A tyrosine on a helix marks this site on the target, an EthD family reductase, and beside it lie nonpolar side chains from helices and strands. The binder is a 91-residue minibinder. All structures and changes in binding described here come from computation, and none has been measured.

Target sequence: MSVKLTVIYDNPADPRAFEEHYRSTHVPLAGKVPGVRRAELAKVFPKEDGSPTPAYRVAELYFDEYGSAVAAIGTPEGKALLDDAQTLGRSGVKFLLCDIER

Starting binder: GEEEESESEELEKILRYIQEKVSEYLRENKEKLEDPEKRKELKKEAWEKIKKEIKELGGSEFEEKLDIFEGFVDFLFIIFINNNYPFYYSQ

In silico complex, binder last:
């Protein structure tokens, strides 16, 4: 049963600092996590009037099974990624562990 | 074959058990978890209880996986805290 970890970041106070850290530190950390079959890193399109979007960025990490996701999270690499995600998402972040049904 | 499938099924049972017990613990302590200082203590209490129950359930194979199980408990706390108490930048 396929599983994904979805990370939803709220709008940061300093988007330029967010993007620099994301590129230089966060993405490399994600690349070290074992068992990730595919990753999707997305930035939410801005509104034309400049008002806040419901989310700023969404990341999806895909795993083959529930156990693979849990094992990955339990590694030092997985812990480092989650710690960094919380720092990066200090303006708000949500984590969803999802069963992929289709 | 069959023994490996049985071990995989037992691991999934343990992971689901952990998820259920941590979720119950988090719900029971939701108001205390608003205080960041209490979060570390509550996590330690939850992990020690679960670790004891896991040891009672299994042999040395489960002990080899304790680091993974602790990481999962940590993750379940991270999910609950961030999803229920969004951290906003304070002045």
């Amino acid at each position: 049963m396929s599983v994904k970890l979805t990370v939803i970041y709220d709008n940061p106070a300093d988007p330029r600092a967010f993007e620099e850290h994301y590129r230089s530190t966060h993405v490399p950390l994600a690349g070290k996590v074992p068992g990730v079959r595919r990753a999707e890193l997305a930035k939410v399109f801005p509104k034309e009037d400049g008002s806040p979007t419901p989310a700023y960025r969404v990341a999806e990490l895909y795993f083959d099974e529930y156990g693979s996701a849990v094992a990955a999270i339990g590694t030092p690499e997985g812990k480092a990624l989650l710690d960094d995600a919380q720092t990066l998402g200090r303006s708000g972040v949500k984590f969803l562990l999802c069963d992929i049904e289709r | 074959g069959e023994e490996e499938e049985s071990e995989s099924e037992e691991l999934e049972k343990i992971l689901r058990y952990i998820q259920e017990k941590v979720s119950e613990y988090l719900r029971e302590n939701k108001e205390k978890l608003e205080d960041p200082e209490k979060r570390k203590e509550l996590k330690k209490e939850a992990w020690e209880k679960i670790k004891k129950e896991i040891k009672e359930l299994g042999g040395s194979e489960f002990e080899e996986k304790l680091d993974i199980f602790e990481g999962f408990v940590d993750f379940l706390f991270i999910i609950f805290i961030n999803n229920n108490y969004p951290f906003y930048y304070s002045q």

At the start, the binder's first helix meets target Tyr66 and Val70, while its third runs from target Val70 to the strand carrying Phe95. Every substitution is in the binder, and each variant is built on and compared with the current lead, initially the starting design.

## Variant 1

Q: What does histidine do in place of both Ile68, in the third helix, and Phe87, in a loop?

A: Predicted binding is weaker. Ile68 rests on target Val70, whereas His68 shifts to Ala71, and position 87 loses its faint contacts. A polar ring may suit this nonpolar patch poorly.

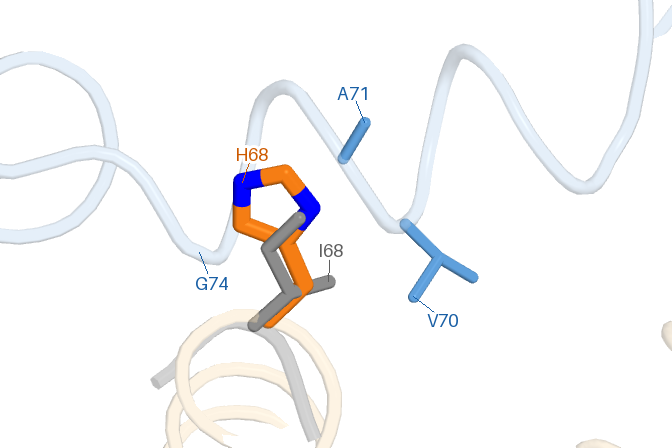
Histidine in place of Ile68 near target Val70 and Ala71, with the old side chain gray, the new one orange and target residues blue. Throughout, dashed lines are the polar contacts of just the one model drawn; some don't hold up in repeat predictions, and the text doesn't count them.

## Variant 2

Q: What about valine in place of Phe72 and histidine in place of Phe75, both in the third helix?

A: Computed binding goes down sharply, and no reliable complex emerges. Phe72 covers target Val70, and Phe75 nestles among target Leu5, Ile73, Leu82 and Leu97. Smaller or more polar replacements probably leave these surfaces poorly covered.

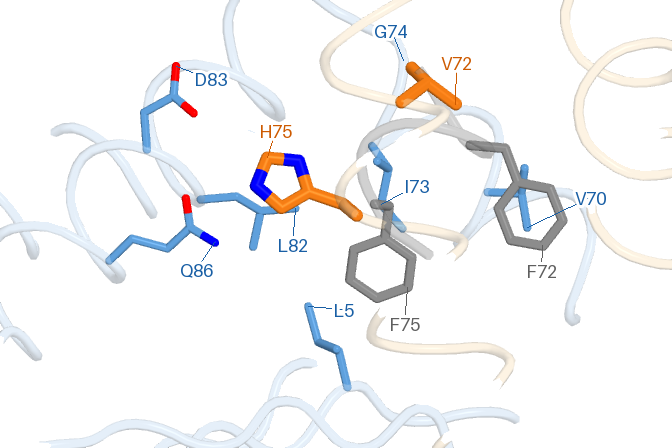
Valine in place of Phe72 and histidine in place of Phe75, with target Leu5, Val70, Ile73 and Leu82.

## Variant 3

Q: How does the third helix respond to proline in place of Asp74 and alanine in place of Asn83?

A: Predicted binding is much weaker, with no dependable placement. Alanine cannot make Asn83's hydrogen bond to the backbone of target Phe95. Asp74 only grazes target Lys79, but proline could disrupt the helix.

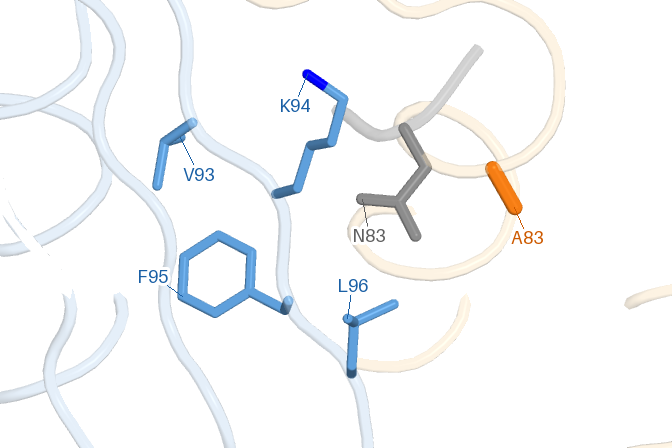
Alanine in place of Asn83, beside target Lys94 and Phe95.

## Variant 4

Q: What follows from glutamine in place of Asp67 and tyrosine in place of Phe87?

A: Computed binding is essentially unchanged. Asp67 brushes target Gly74 and Lys79, and Phe87 brushes Ser91 and Gly92, so little seems lost when neither replacement keeps a contact.

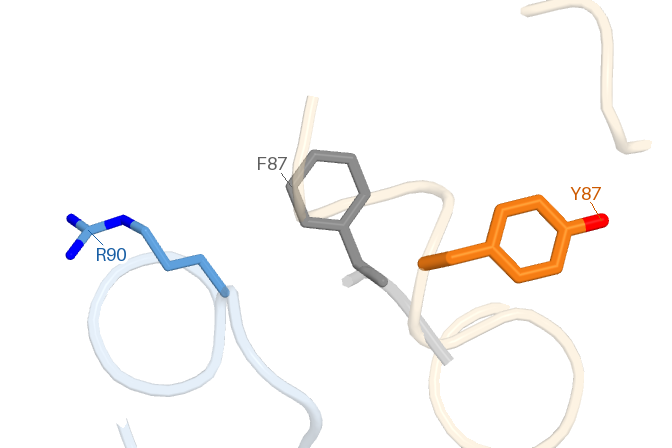
Tyrosine in place of Phe87, near target Arg90.

## Variant 5

Q: And glutamate in place of Asn82, in the third helix, with threonine in place of Phe87?

A: The pair is predicted to weaken binding. Glu82 keeps the hydrogen bond to target Gln86 and the packing on Val93 and Phe95, while Thr87 stays peripheral. The contacts do not explain the loss.

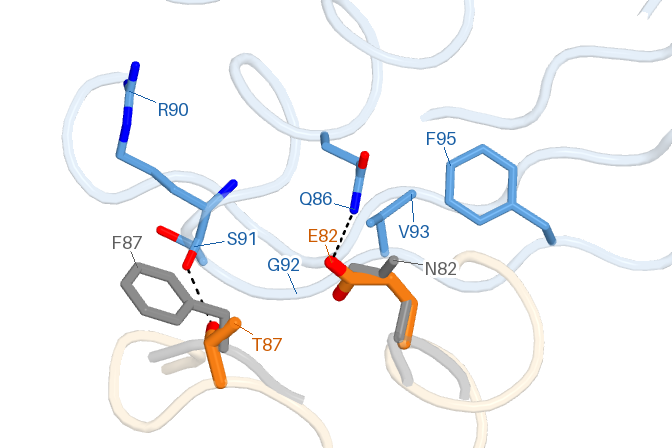
Glutamate in place of Asn82 and threonine in place of Phe87, with target Gln86, Arg90, Val93 and Phe95.

## Variant 6

Q: What comes of glutamate in place of Asp74 and arginine in place of the loop's Tyr88?

A: Predicted binding holds about level. Glu74 keeps the negative charge and the light touch on target Lys79, and Arg88 gives up only a marginal contact with target Arg90.

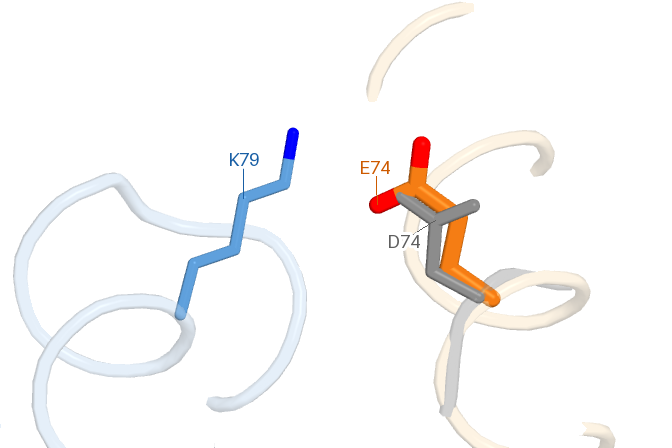
Glutamate in place of Asp74, near target Lys79.

## Variant 7

Q: How does the third helix fare with leucine in place of Ile68 and methionine in place of Ile78?

A: Predicted binding is much stronger. Leu68 keeps target Val70 and adds Ala71, while the longer Met78 keeps target Gln86 and Phe95 and reaches Leu82. Binder Glu12 and Arg16 also settle against target Tyr66, though binder Asn82 loses its hydrogen bond to Gln86. Fuller nonpolar packing probably explains the gain, and both substitutions enter the current lead.

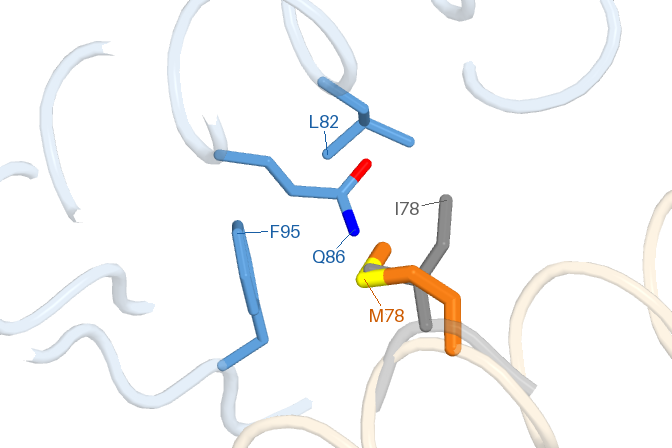
Methionine in place of Ile78, among target Leu82, Gln86 and Phe95.

## Variant 8

Q: What about tyrosine in place of Ser8, in the first helix, and leucine in place of Phe87?

A: Computed binding hardly moves. Tyr8 trades serine's hydrogen bond to target Glu65 for a glancing contact, and Leu87 skims target Arg90 as phenylalanine does.

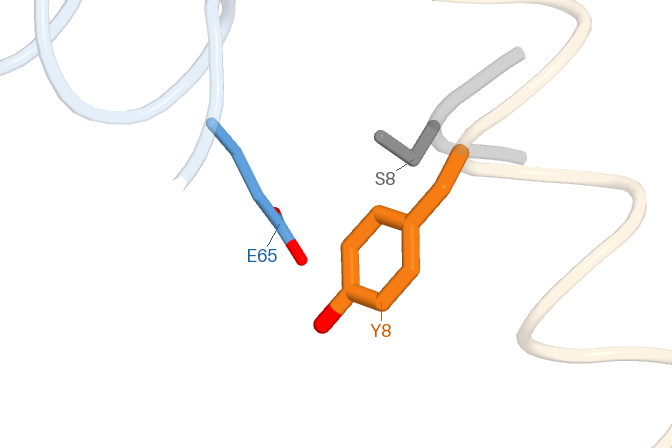
Tyrosine in place of Ser8, beside target Glu65.

## Variant 9

Q: What happens with glutamine in place of Leu15, in the first helix, and leucine in place of Phe72?

A: Computed binding goes down steeply, leaving no trustworthy pose. In the current lead both positions press on target Tyr66 and Val70, and Phe72 also reaches Leu97. Added polarity, the lost ring or both may undo this cluster.

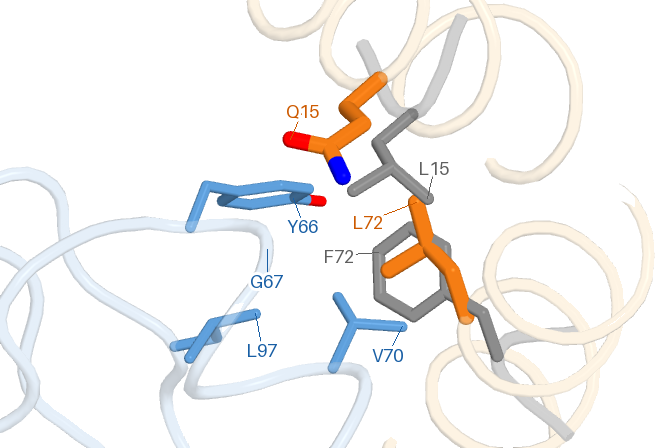
Glutamine in place of Leu15 and leucine in place of Phe72, with target Tyr66, Val70 and Leu97.

## Variant 10

Q: What is the effect of valine in place of Ile79 and proline in place of Asn82?

A: They are predicted to weaken binding greatly, and the binder's position becomes uncertain. Both original residues lean on target Phe95. Valine has less reach, and proline may distort the third helix.

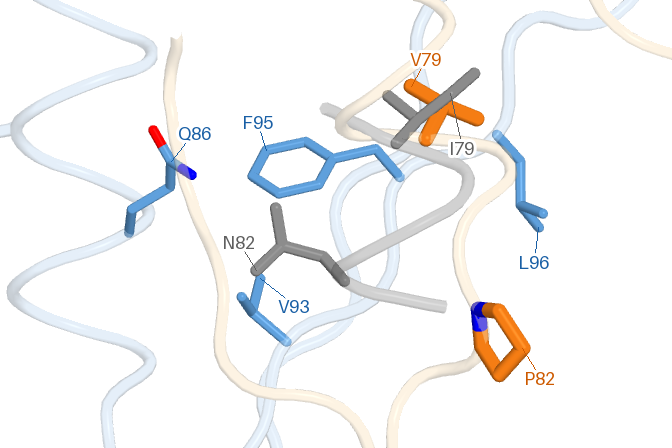
Valine in place of Ile79 and proline in place of Asn82, laid onto the earlier design's pose near target Val93 and Phe95.

## Variant 11

Q: What about isoleucine in place of Glu12, in the first helix, and tryptophan in place of Phe75?

A: Predicted binding is far weaker, without a credible complex. Glu12 lies against target Met1 and Tyr66. Tryptophan may be too bulky for the target pocket holding Phe75, although isoleucine could share the blame.

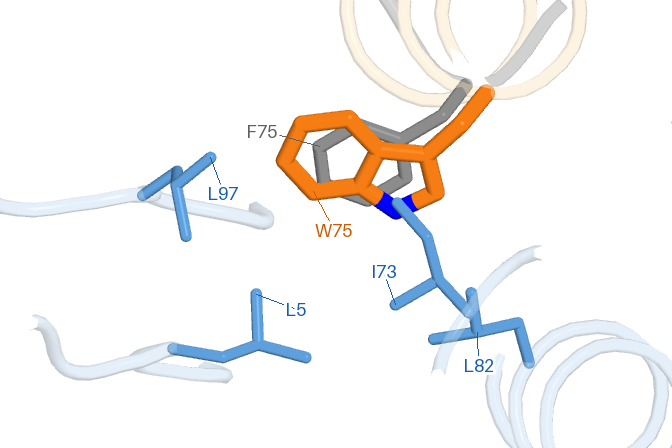
Tryptophan in place of Phe75, with target Leu5, Ile73, Leu82 and Leu97.

## Variant 12

Q: What results from glutamate in place of Arg16 and phenylalanine in place of Tyr88?

A: Computed binding goes down heavily. Arg16 lies along target Met1 and Tyr66, but the shorter, oppositely charged glutamate only grazes Tyr66. Phe88 also loses tyrosine's contact with target Ser91, so either loss could matter.

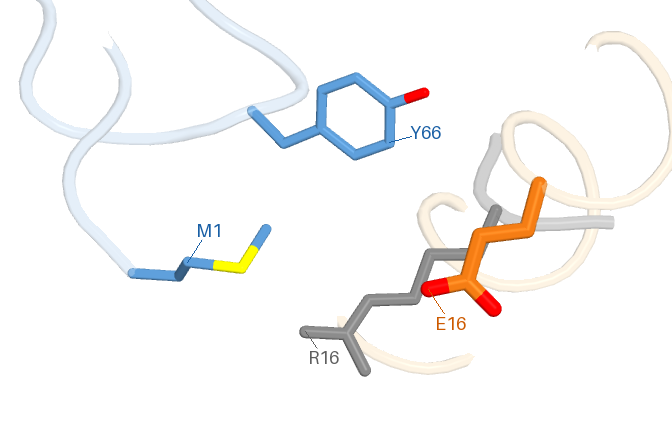
Glutamate in place of Arg16, near target Met1 and Tyr66.

## Variant 13

Q: How do isoleucine in place of Phe72 and lysine in place of Met78 fare?

A: Predicted binding is much weaker, and no convincing arrangement appears. Isoleucine removes the ring beside target Tyr66, and lysine would bring charge to target Leu82 and Phe95. Both plausibly spoil nonpolar packing.

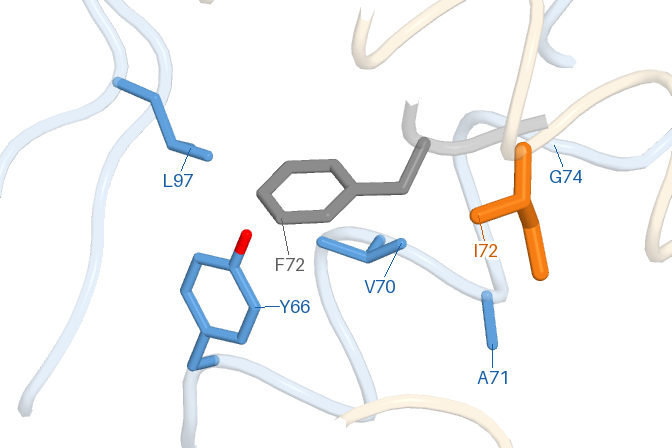
Isoleucine in place of Phe72, with target Tyr66, Val70 and Leu97.

## Variant 14

Q: What about valine in place of Asn83 and tyrosine in place of Phe87?

A: This variant is predicted to weaken binding severely, with no reliable pose. Tyr87 is tolerated in variant 4, which casts suspicion on valine. Its side chain cannot hydrogen-bond to the backbone of target Phe95 as Asn83 does.

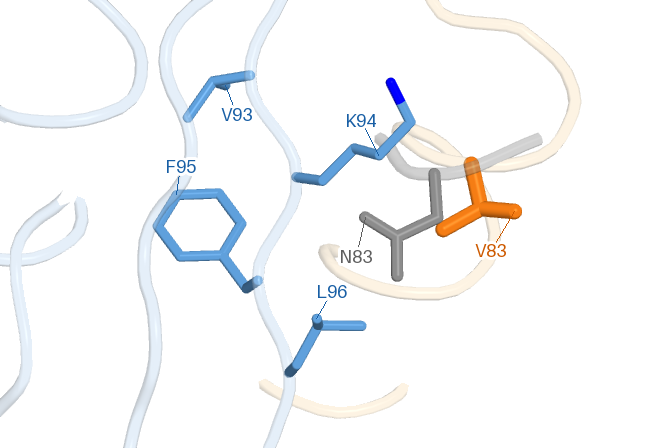
Valine in place of Asn83, beside target Lys94 and Phe95.

## Variant 15

Q: What comes of threonine in place of Leu15 and asparagine in place of Tyr88?

A: Computed binding goes down a long way. Thr15 still meets target Tyr66 and Val70, though with less nonpolar surface to offer. Position 88 loses target Ser91 and binder Arg16 loses target Met1, so the cause may be shared.

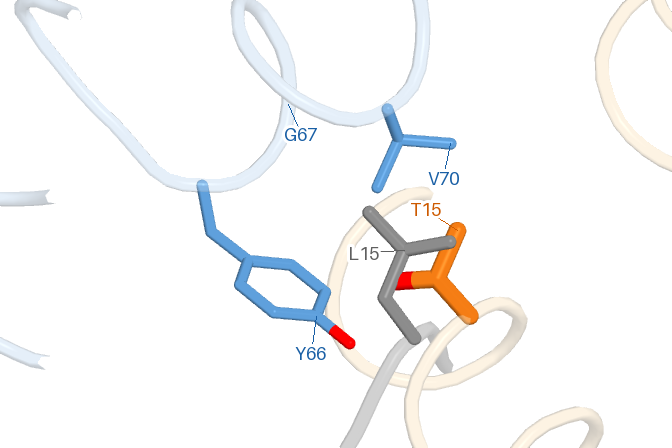
Threonine in place of Leu15, against target Tyr66 and Val70.

## Variant 16

Q: How does the first helix respond to arginine in place of Ser8 and asparagine in place of Glu12?

A: Predicted binding is stronger. Arg8 replaces serine's hydrogen bond to target Glu65 with packing and a salt bridge. Asn12 loosens its contact with target Met1 and Tyr66, while binder Leu15's backbone gains a hydrogen bond to Tyr66. Better charge matching near Glu65 may be responsible, and both substitutions join the current lead.

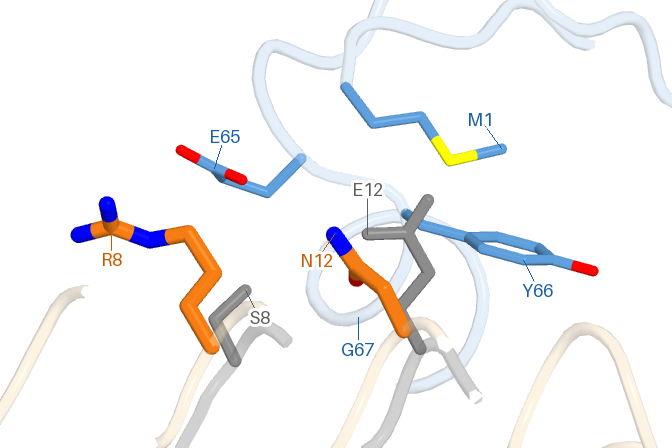
Arginine in place of Ser8 and asparagine in place of Glu12, with target Met1, Glu65 and Tyr66.

## Variant 17

Q: What happens with serine in place of Gly71 and histidine in place of Phe72?

A: Computed binding stays about the same, so the current lead stands. Ser71 adds faint contacts with target Gly74 and Lys79. His72 loses target Leu97 but keeps Tyr66 and Val70, and hydrogen-bonds to Tyr66. Gains and losses here and nearby seem to cancel.

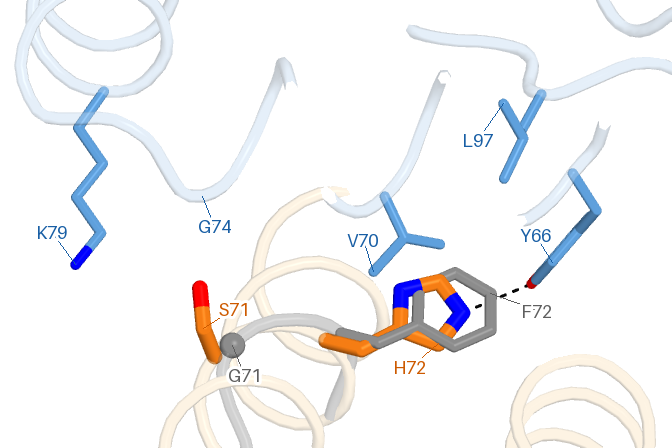
Serine in place of Gly71 and histidine in place of Phe72, with target Tyr66, Val70, Lys79 and Leu97.

## What the target wants

The best design is variant 16, carrying Arg8, Asn12, Leu68 and Met78. Its predicted binding is far stronger than the starting design's, and its interface is modelled with confidence.

Final binder: GEEEESEREELNKILRYIQEKVSEYLRENKEKLEDPEKRKELKKEAWEKIKKEIKELGGSEFEEKLDLFEGFVDFLFMIFINNNYPFYYSQ

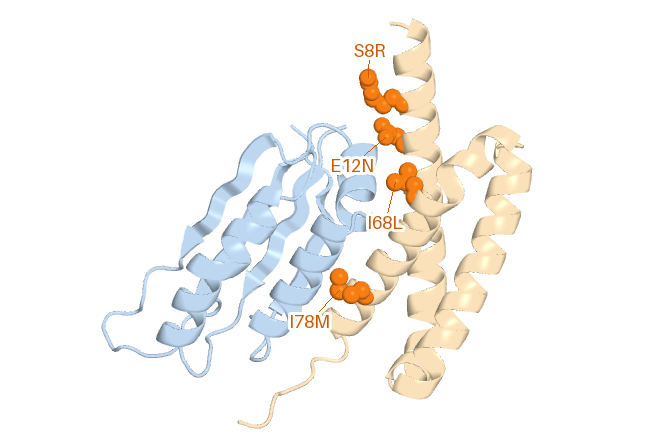
The whole final complex, with the target pale blue, the binder pale orange and side chains that differ from the start as orange spheres.

Since substitutions come in pairs, single-position preferences are inferences. The predictions favor a nonpolar core on the binder: Phe75 in the target's Leu5, Ile73, Leu82 and Leu97 pocket, Leu15 and Leu68 on target Val70, and Met78 and Ile79 on target Phe95. Binder position 72 appears to want a flat ring, phenylalanine or histidine, against target Tyr66.

Around that core, they favor Asn83 bonding to the target's strand backbone, neutral Asn82 beside it, Arg8 opposite target Glu65, and Arg16 against target Met1. Binder position 87 seems permissive. The predictions argue against proline in the third helix, polar side chains at 15, 68 or 78, aliphatic ones at 72 or 83, glutamate at 16, and either histidine or tryptophan at 75.